Engineer: How does a small helical protein grip a surface where exposed leucine, methionine, proline and aromatic side chains lie beside histidines and charged groups? That is the problem posed by this site on a coenzyme Q-binding protein COQ10 START domain-containing protein from Caldivirga.

The target is: MIQFTVSKRTSIPKDTLWSLVSRVEDYPKYWHGHREVKVIGSSGGKLLVNIRFAFNGPLNHGTAYVELGNYTVTFNFLKGPFKGTHIIKVKDGELTSEWNIKLNPLLTPMSKWIINHFKQGSEHALERIIKDAELIMKTPSS

The starting minibinder is: MEMSEEELEALEREIEALEEFLEYFLRVLRARRAGGNPEGYKELFEDIEYSEEELEELERAAEASLARVERALRRVRRARQ

Predicted structure:
Amino acid sequence: MIQFTVSKRTSIPKDTLWSLVSRVEDYPKYWHGHREVKVIGSSGGKLLVNIRFAFNGPLNHGTAYVELGNYTVTFNFLKGPFKGTHIIKVKDGELTSEWNIKLNPLLTPMSKWIINHFKQGSEHALERIIKDAELIMKTPSS
Amino acid sequence: MEMSEEELEALEREIEALEEFLEYFLRVLRARRAGGNPEGYKELFEDIEYSEEELEELERAAEASLARVERALRRVRRARQ
């Protein structure tokens, strides 16, 4: 089990951040390791999504349940190249990405690459979200 | 743990997919280390700057995982005979 958290401090109001973080199908704009996130159903307050990842090969797709609520988005990865959770939390002054990755034991020697890849991907994603939120705050709505 | 034939077949497919990924990863990494600009490098490495020593370490790690995958694949194939 690999667990880590990436956080960025920001002056952006939480409702503005949430307006971007809650758009699950837009996540490829922020996490470039995703090529597509597509909602294919919903049940019991959860979204079922298909995810296409940015690399070529037989492991480049998966599925997850996504829960939205209380300024929190939780991906629970069911099928694909890994299992585990990704939790995005929005608070006043802070945007957080938390990963819990259930690594296939055959990939244990690759743990350093996996940690670096997901950590850097989240660093960039949080920066991109904050940048878009800043543009929203500076741009007149009409 | 008792696995059905269908479960063993699915496990074999999963392990084969890991093998294909690791072979691809090694091909891209080795091409980069040889001075190339291989397709797929950005997607695998997210613009992280790795030193030559770190790239060598990653190559050894991928080779270690591939060896594990190859052994696991042989075991699953024997179980299906």
């Amino acid at each position: 089990m690999i667990q880590f958290t990436v956080s960025k401090r920001t002056s952006i109001p939480k409702d503005t951040l949430w307006s971007l973080v809650s758009r699950v199908e837009d996540y490829p704009k922020y996490w470039h390791g995703h090529r597509e996130v597509k909602v294919i159903g919903s049940s019991g307050g959860k979204l079922l999504v298909n995810i296409r990842f940015a690399f070529n090969g037989p492991l480049n797709h998966g599925t997850a349940y996504v829960e939205l609520g209380n300024y929190t988005v939780t991906f629970n990865f069911l099928k694909g190249p890994f299992k585990g959770t990704h939790i995005i939390k929005v608070k006043d002054g802070e945007l957080t990405s938390e990963w819990n990755i259930k690594l296939n034991p055959l990939l244990t020697p690759m743990s350093k690459w996996i940690i670096n890849h997901f950590k850097q991907g989240s660093e960039h994603a949080l920066e991109r979200i904050i940048k878009d939120a800043e543009l929203i705050m500076k741009t007149p709505s009409s | 743990m008792e696995m059905s034939e269908e479960e063993l077949e699915a496990l074999e497919r999963e392990i084969e997919a890991l093998e294909e990924f690791l072979e691809y990863f090694l091909r891209v990494l080795r091409a980069r280390r040889a001075g190339g600009n291989p397709e797929g490098y950005k997607e695998l490495f997210e613009d992280i700057e790795y030193s030559e020593e770190e790239l060598e370490e990653l190559e050894r790690a991928a080779e270690a995982s591939l060896a594990r995958v190859e052994r696991a694949l042989r075991r699953v194939r024997r179980a299906r005979q």

Analyst: It has to cover greasy surface without stranding polar groups. The structures and outcomes here all come from computer prediction, and none is measured.

Engineer: Start with R68->N in the binder's third helix. The arginine hydrogen-bonds to the backbone of target P105 and rests on P109.

Analyst: Predicted affinity is about the same. N68 gives up those contacts and touches target L106 instead, so the arginine's hydrogen bond seems dispensable. The starting design stays.

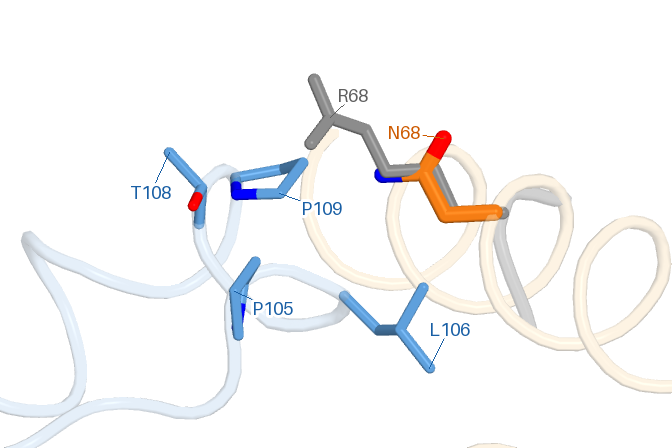
R68->N near target P105, L106 and P109, with the old side chain gray, the new one orange and the target blue. These views use one predicted model apiece and draw its polar contacts as dashes; the text follows the consensus of the predictions, so the two can differ.

Engineer: What about F45->M in the binder's second helix, where phenylalanine lies against target W113?

Analyst: The swap is predicted to improve binding, making this the best design so far. M45 still meets W113. Binder L44 loses its backbone hydrogen bond to that tryptophan, but Y50 forms one, and binder E46 bonds to target H117 and the G33 backbone. Flexible methionine may let the neighboring loop settle differently.

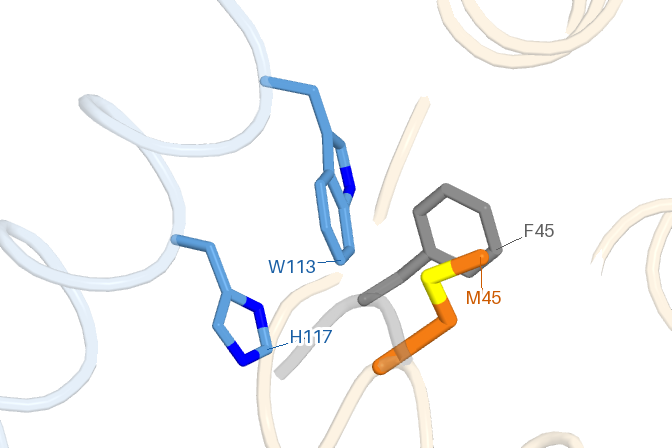
F45->M beside target W113 and H117.

Engineer: With M45 carried forward, take E20->V in the first helix. The glutamate leans on target P58.

Analyst: Predicted binding is weaker. Valine still reaches P58, but binder Y24 loses its hydrogen bond to target N56, and L44 leaves target F55. A beta-branched residue may suit this helix less well. E20 stays.

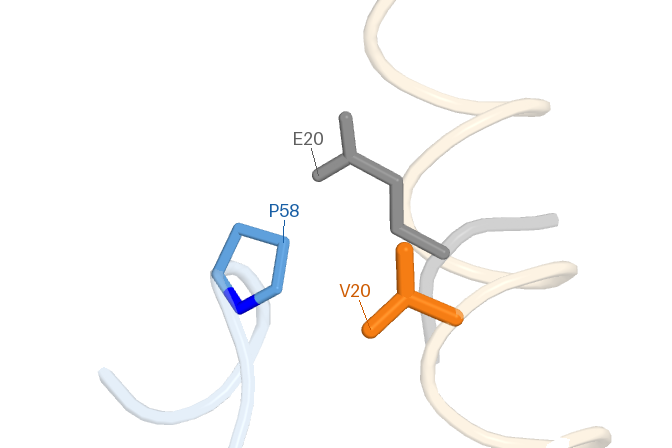
E20->V next to target P58.

Engineer: Next come I15->T, A31->E and D47->N together. I15 grazes target L106, A31 has no lasting contact, and D47, in a binder loop, forms a salt bridge with target R128.

Analyst: Predicted affinity decreases. T15 still grazes L106, while E31 and N47 hold nothing steadily. Losing the charge pair is a plausible cause, but the swaps can't be separated.

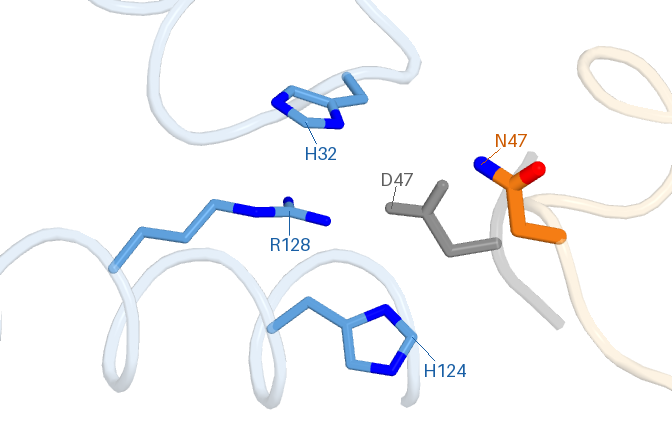
D47->N near target H32, H124 and R128.

Engineer: How about F25->Y, L44->F and A61->L? Binder F25 sits on target M110 and W113, L44 on F55, and A61 on M110.

Analyst: The modelled interaction gets much weaker. All keep their partners, and L61 adds target P109, yet the salt bridge from binder E57 to target K112 disappears, as does E46's bond to H117. The combined bulk may crowd a close fit.

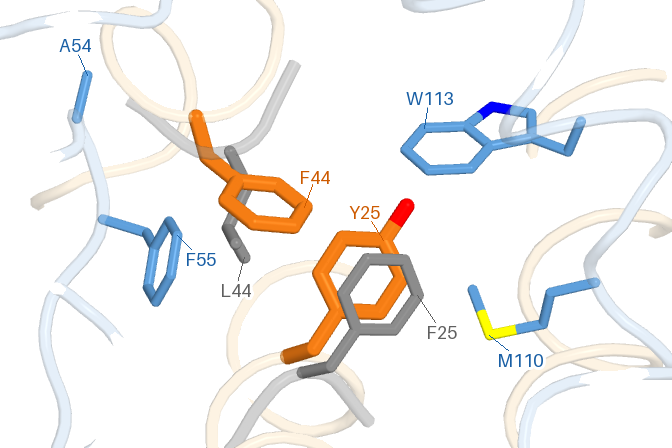
L44->F and F25->Y among target A54, F55, M110 and W113.

Engineer: Now E20->P, L22->Y and Y24->F, all in the first helix. E20 touches target P58, L22 meets L107, and Y24 hydrogen-bonds to N56.

Analyst: Predicted affinity is far lower. Y22 reaches target M110 and bonds to the L106 backbone, but P20 and F24 lose steady contact. Proline can distort a helix, and phenylalanine lacks tyrosine's bonding hydroxyl, so either could contribute.

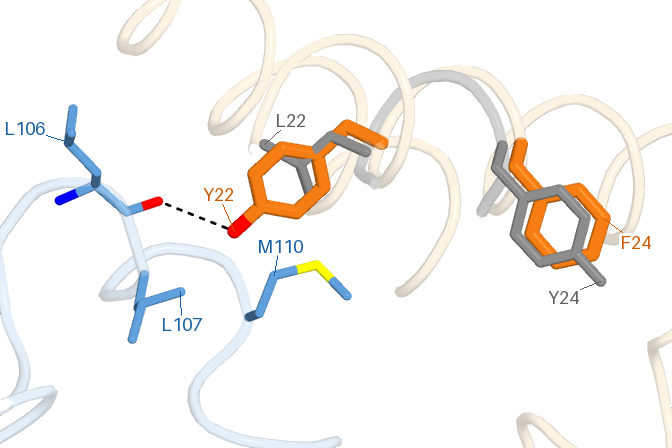
L22->Y and Y24->F with target L106, L107 and M110, the old binder overlaid on the new pose.

Engineer: What does L58->G do? This third-helix leucine rests against target W113.

Analyst: Predicted binding is essentially unchanged. Glycine hardly reaches W113, and binder Y50 moves its hydrogen bond from W113 to target H117. That rearrangement may compensate. The best design so far keeps L58.

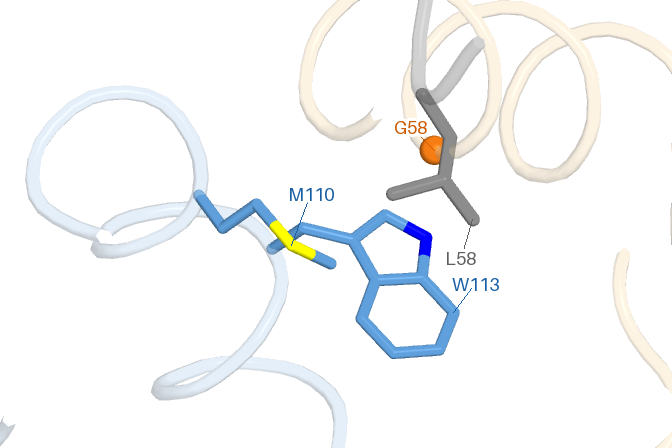
L58->G near target M110 and W113.

Engineer: And R60->E, on the same helix? The arginine has no regular partner on the target.

Analyst: It is predicted to impair binding. Glutamate has no partner either, so direct contacts don't explain this. More negative charge on an already acidic binder might shift its helices, and binder Y24, L44 and M45 do lose contacts.

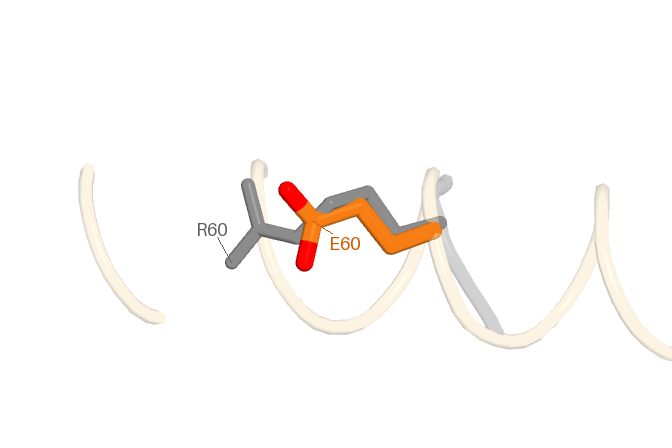
R60->E, with no target residue close enough to draw.

Engineer: Consider A64->E, where the binder's alanine touches target P109.

Analyst: Predicted affinity holds about level. E64 also touches P109, probably with its carboxylate free to face water. A64 is retained.

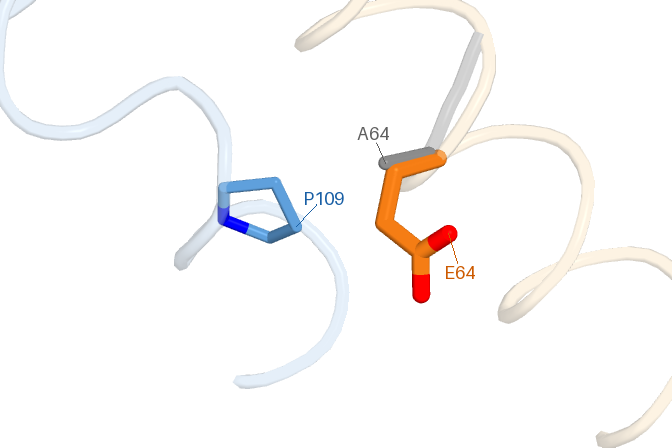
A64->E beside target P109.

Engineer: Then F25->V, G40->D and L44->Y. F25 covers target M110 and W113, loop residue G40 skims N56, and L44 meets F55.

Analyst: The modelled interaction gets weaker. Y44 keeps F55, but D40 has no stable contact, and V25 loses W113 and only brushes M110. Valine may leave that greasy patch underfilled, though the other swaps could matter too.

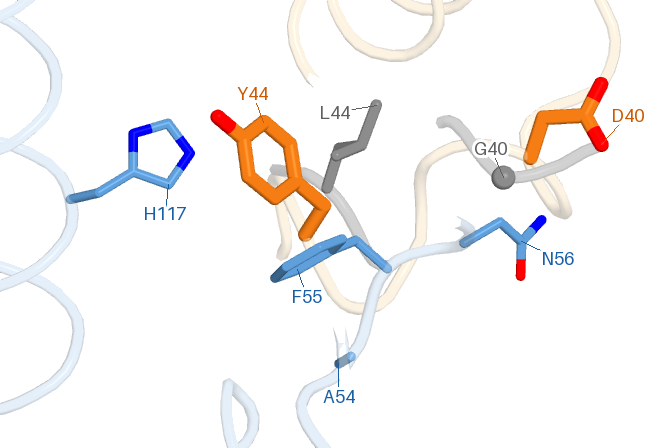
L44->Y and G40->D near target A54, F55, N56 and H117.

Engineer: What about Y50->W in the binder's loop? The tyrosine lies against target W113 and hydrogen-bonds to it.

Analyst: Predicted affinity is lower. W50 touches target W113 and N116, but the hydrogen bond is gone, along with binder E46's bond to target H117. A larger ring apparently can't replace a well-placed hydroxyl.

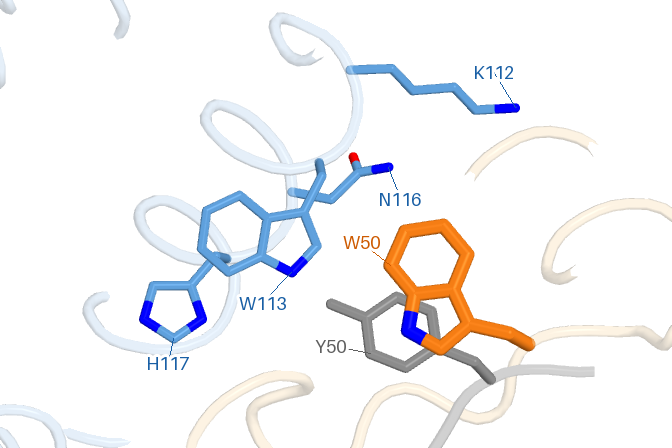
Y50->W among target K112, W113, N116 and H117.

Engineer: Take A17->T, L44->E and R68->M together. Their present partners on the target are L59, F55 and P109, respectively.

Analyst: Predicted binding is weaker. Those partners remain, while T17 adds target P58, M68 adds L106, and E44 bonds to the N56 backbone. The contacts don't account for the drop, though placing a carboxylate against F55 could cost it favorable contact with water.

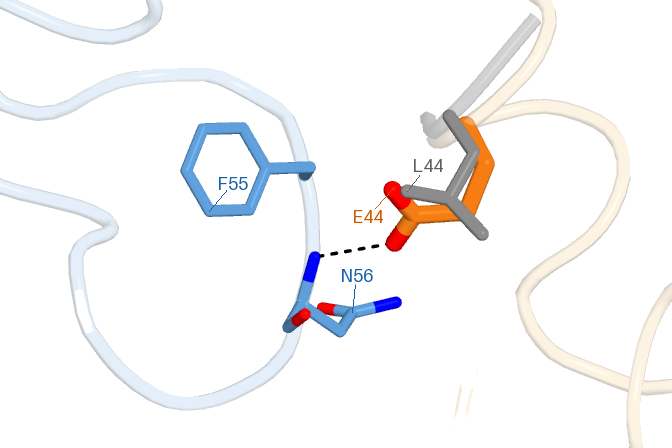
L44->E beside target F55 and N56.

Engineer: How do I15->L, D47->S and R60->E fare? I15 just brushes target L106, D47 pairs with R128, and R60 has no steady contact.

Analyst: Predicted affinity decreases. L15 remains marginal, S47 loses the salt bridge, and E60 finds no partner. R60->E is unfavorable alone, so this says little about the other swaps.

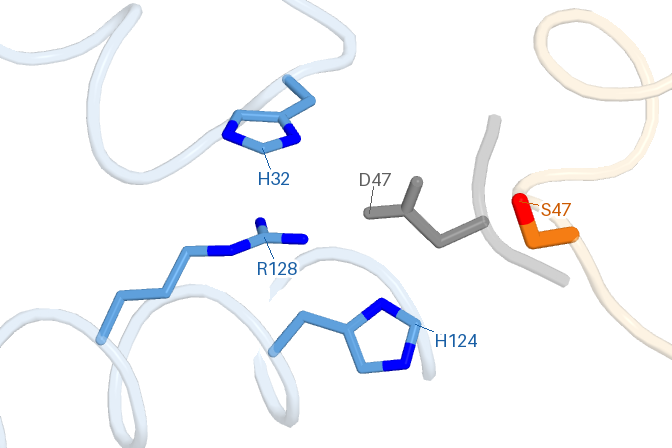
D47->S near target H32, H124 and R128.

Engineer: Then take D47->G by itself, at that salt bridge to target R128.

Analyst: The swap is predicted to impair binding. G47 makes no lasting contact. Designs carrying asparagine or serine here also fall back, which suggests the carboxylate matters, though glycine may loosen the loop as well.

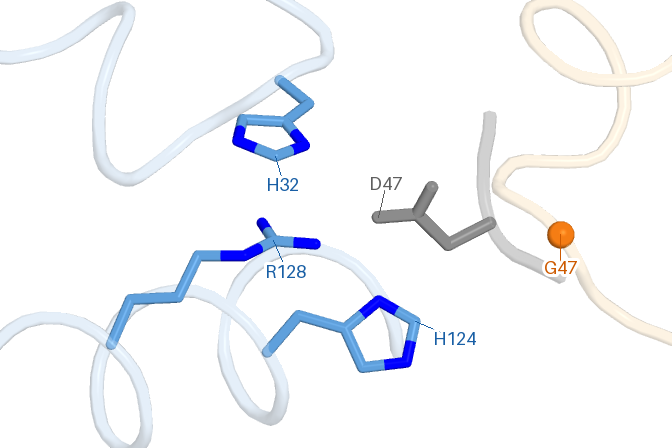
D47->G near target H32, H124 and R128.

Engineer: What about L18->E? This first-helix leucine nestles among target N104, L106 and L107.

Analyst: The modelled interaction gets weaker. E18 keeps only L107. A charged group probably fits poorly against exposed leucines, where a hydrocarbon side chain can exclude water at little cost.

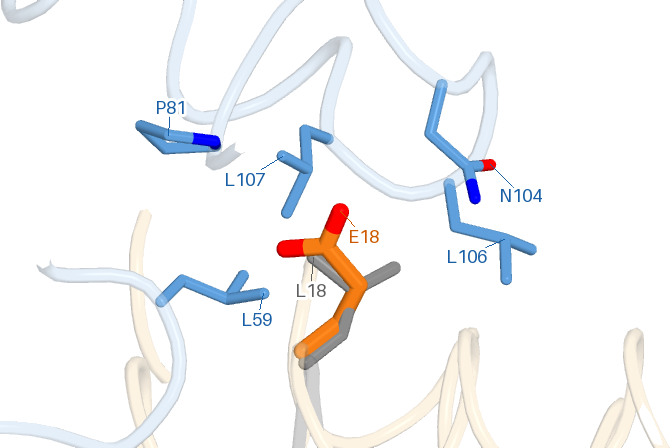
L18->E among target L59, N104, L106 and L107.

Engineer: Next are E46->A, E59->Q and R68->L. Binder E46 hydrogen-bonds to target H117 and the G33 backbone, E59 has no steady partner, and R68 rests on P109.

Analyst: Predicted affinity increases, and all these swaps join M45 in the best design so far. A46 only skims target H32, G33 and H117, while binder Y50 switches its hydrogen bond from W113 to H117. Q59 stays clear of the target, and L68 keeps P109. Alanine may spare the cost of burying a charge, and leucine may suit the proline ring, but no single swap can be credited.

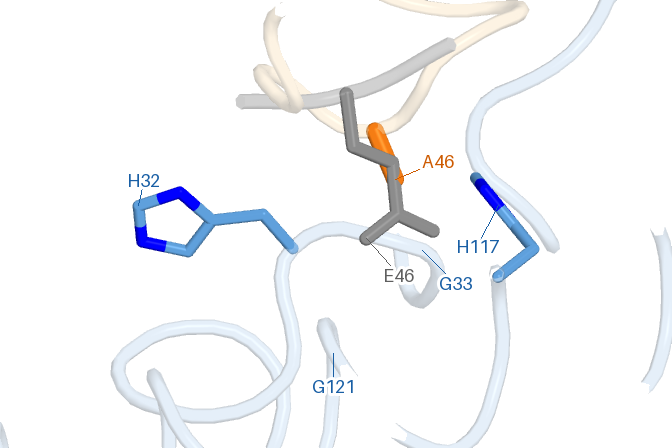
E46->A near target H32, G33, H117 and G121.

Engineer: On that new background, what does L58->G do? The leucine still lies against target W113.

Analyst: Again, predicted affinity hardly moves. G58 scarcely touches W113, and binder E57 loses its salt bridge to target K112, while E43 gains one with target R35. Leucine seems optional here, but with no gain from the swap it stays.

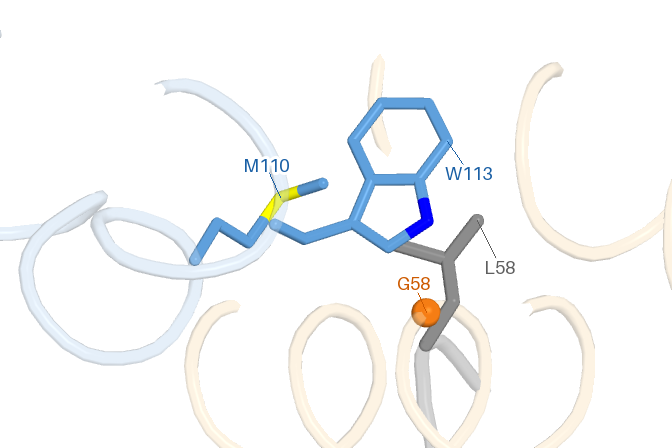
L58->G near target M110 and W113, in the design carrying A46, Q59 and L68.

Engineer: Which design comes out best overall?

Analyst: The one with F45->M, E46->A, E59->Q and R68->L. Its predicted binding is far stronger than the starting design's, and its interface is modelled with confidence.

Its sequence is: MEMSEEELEALEREIEALEEFLEYFLRVLRARRAGGNPEGYKELMADIEYSEEELEELQRAAEASLALVERALRRVRRARQ

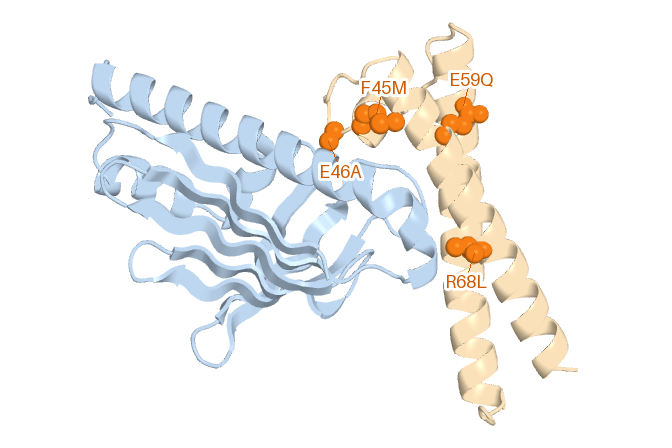
The final complex, with the target pale blue, the binder pale orange and the changed side chains as orange spheres.

Engineer: So what does this target want from a binder?

Analyst: The predictions favor nonpolar cover for target L106, L107, P109, M110 and W113, supplied by binder L18, L22, F25 and the third helix, with small A61 and A62 against M110. Binder F21 and L44 cover target F55. Single swaps best support leucine at 18, glutamate at 20, methionine at 45, aspartate at 47, tyrosine at 50 and arginine at 60. In the final model, binder D47 hydrogen-bonds to target H32, Y50 to H117 and S65 to the L106 backbone, while E57 pairs with K112.

Positions 58, 64 and 68 look more tolerant, and A46, Q59 and L68 are favored as a set. The predictions argue against acidic residues at 18 or 60, and against replacing D47 or losing Y50's hydroxyl. From combined swaps only, they also discourage proline in the first helix, shrinking F25, and adding bulk at 25, 44 and 61 together.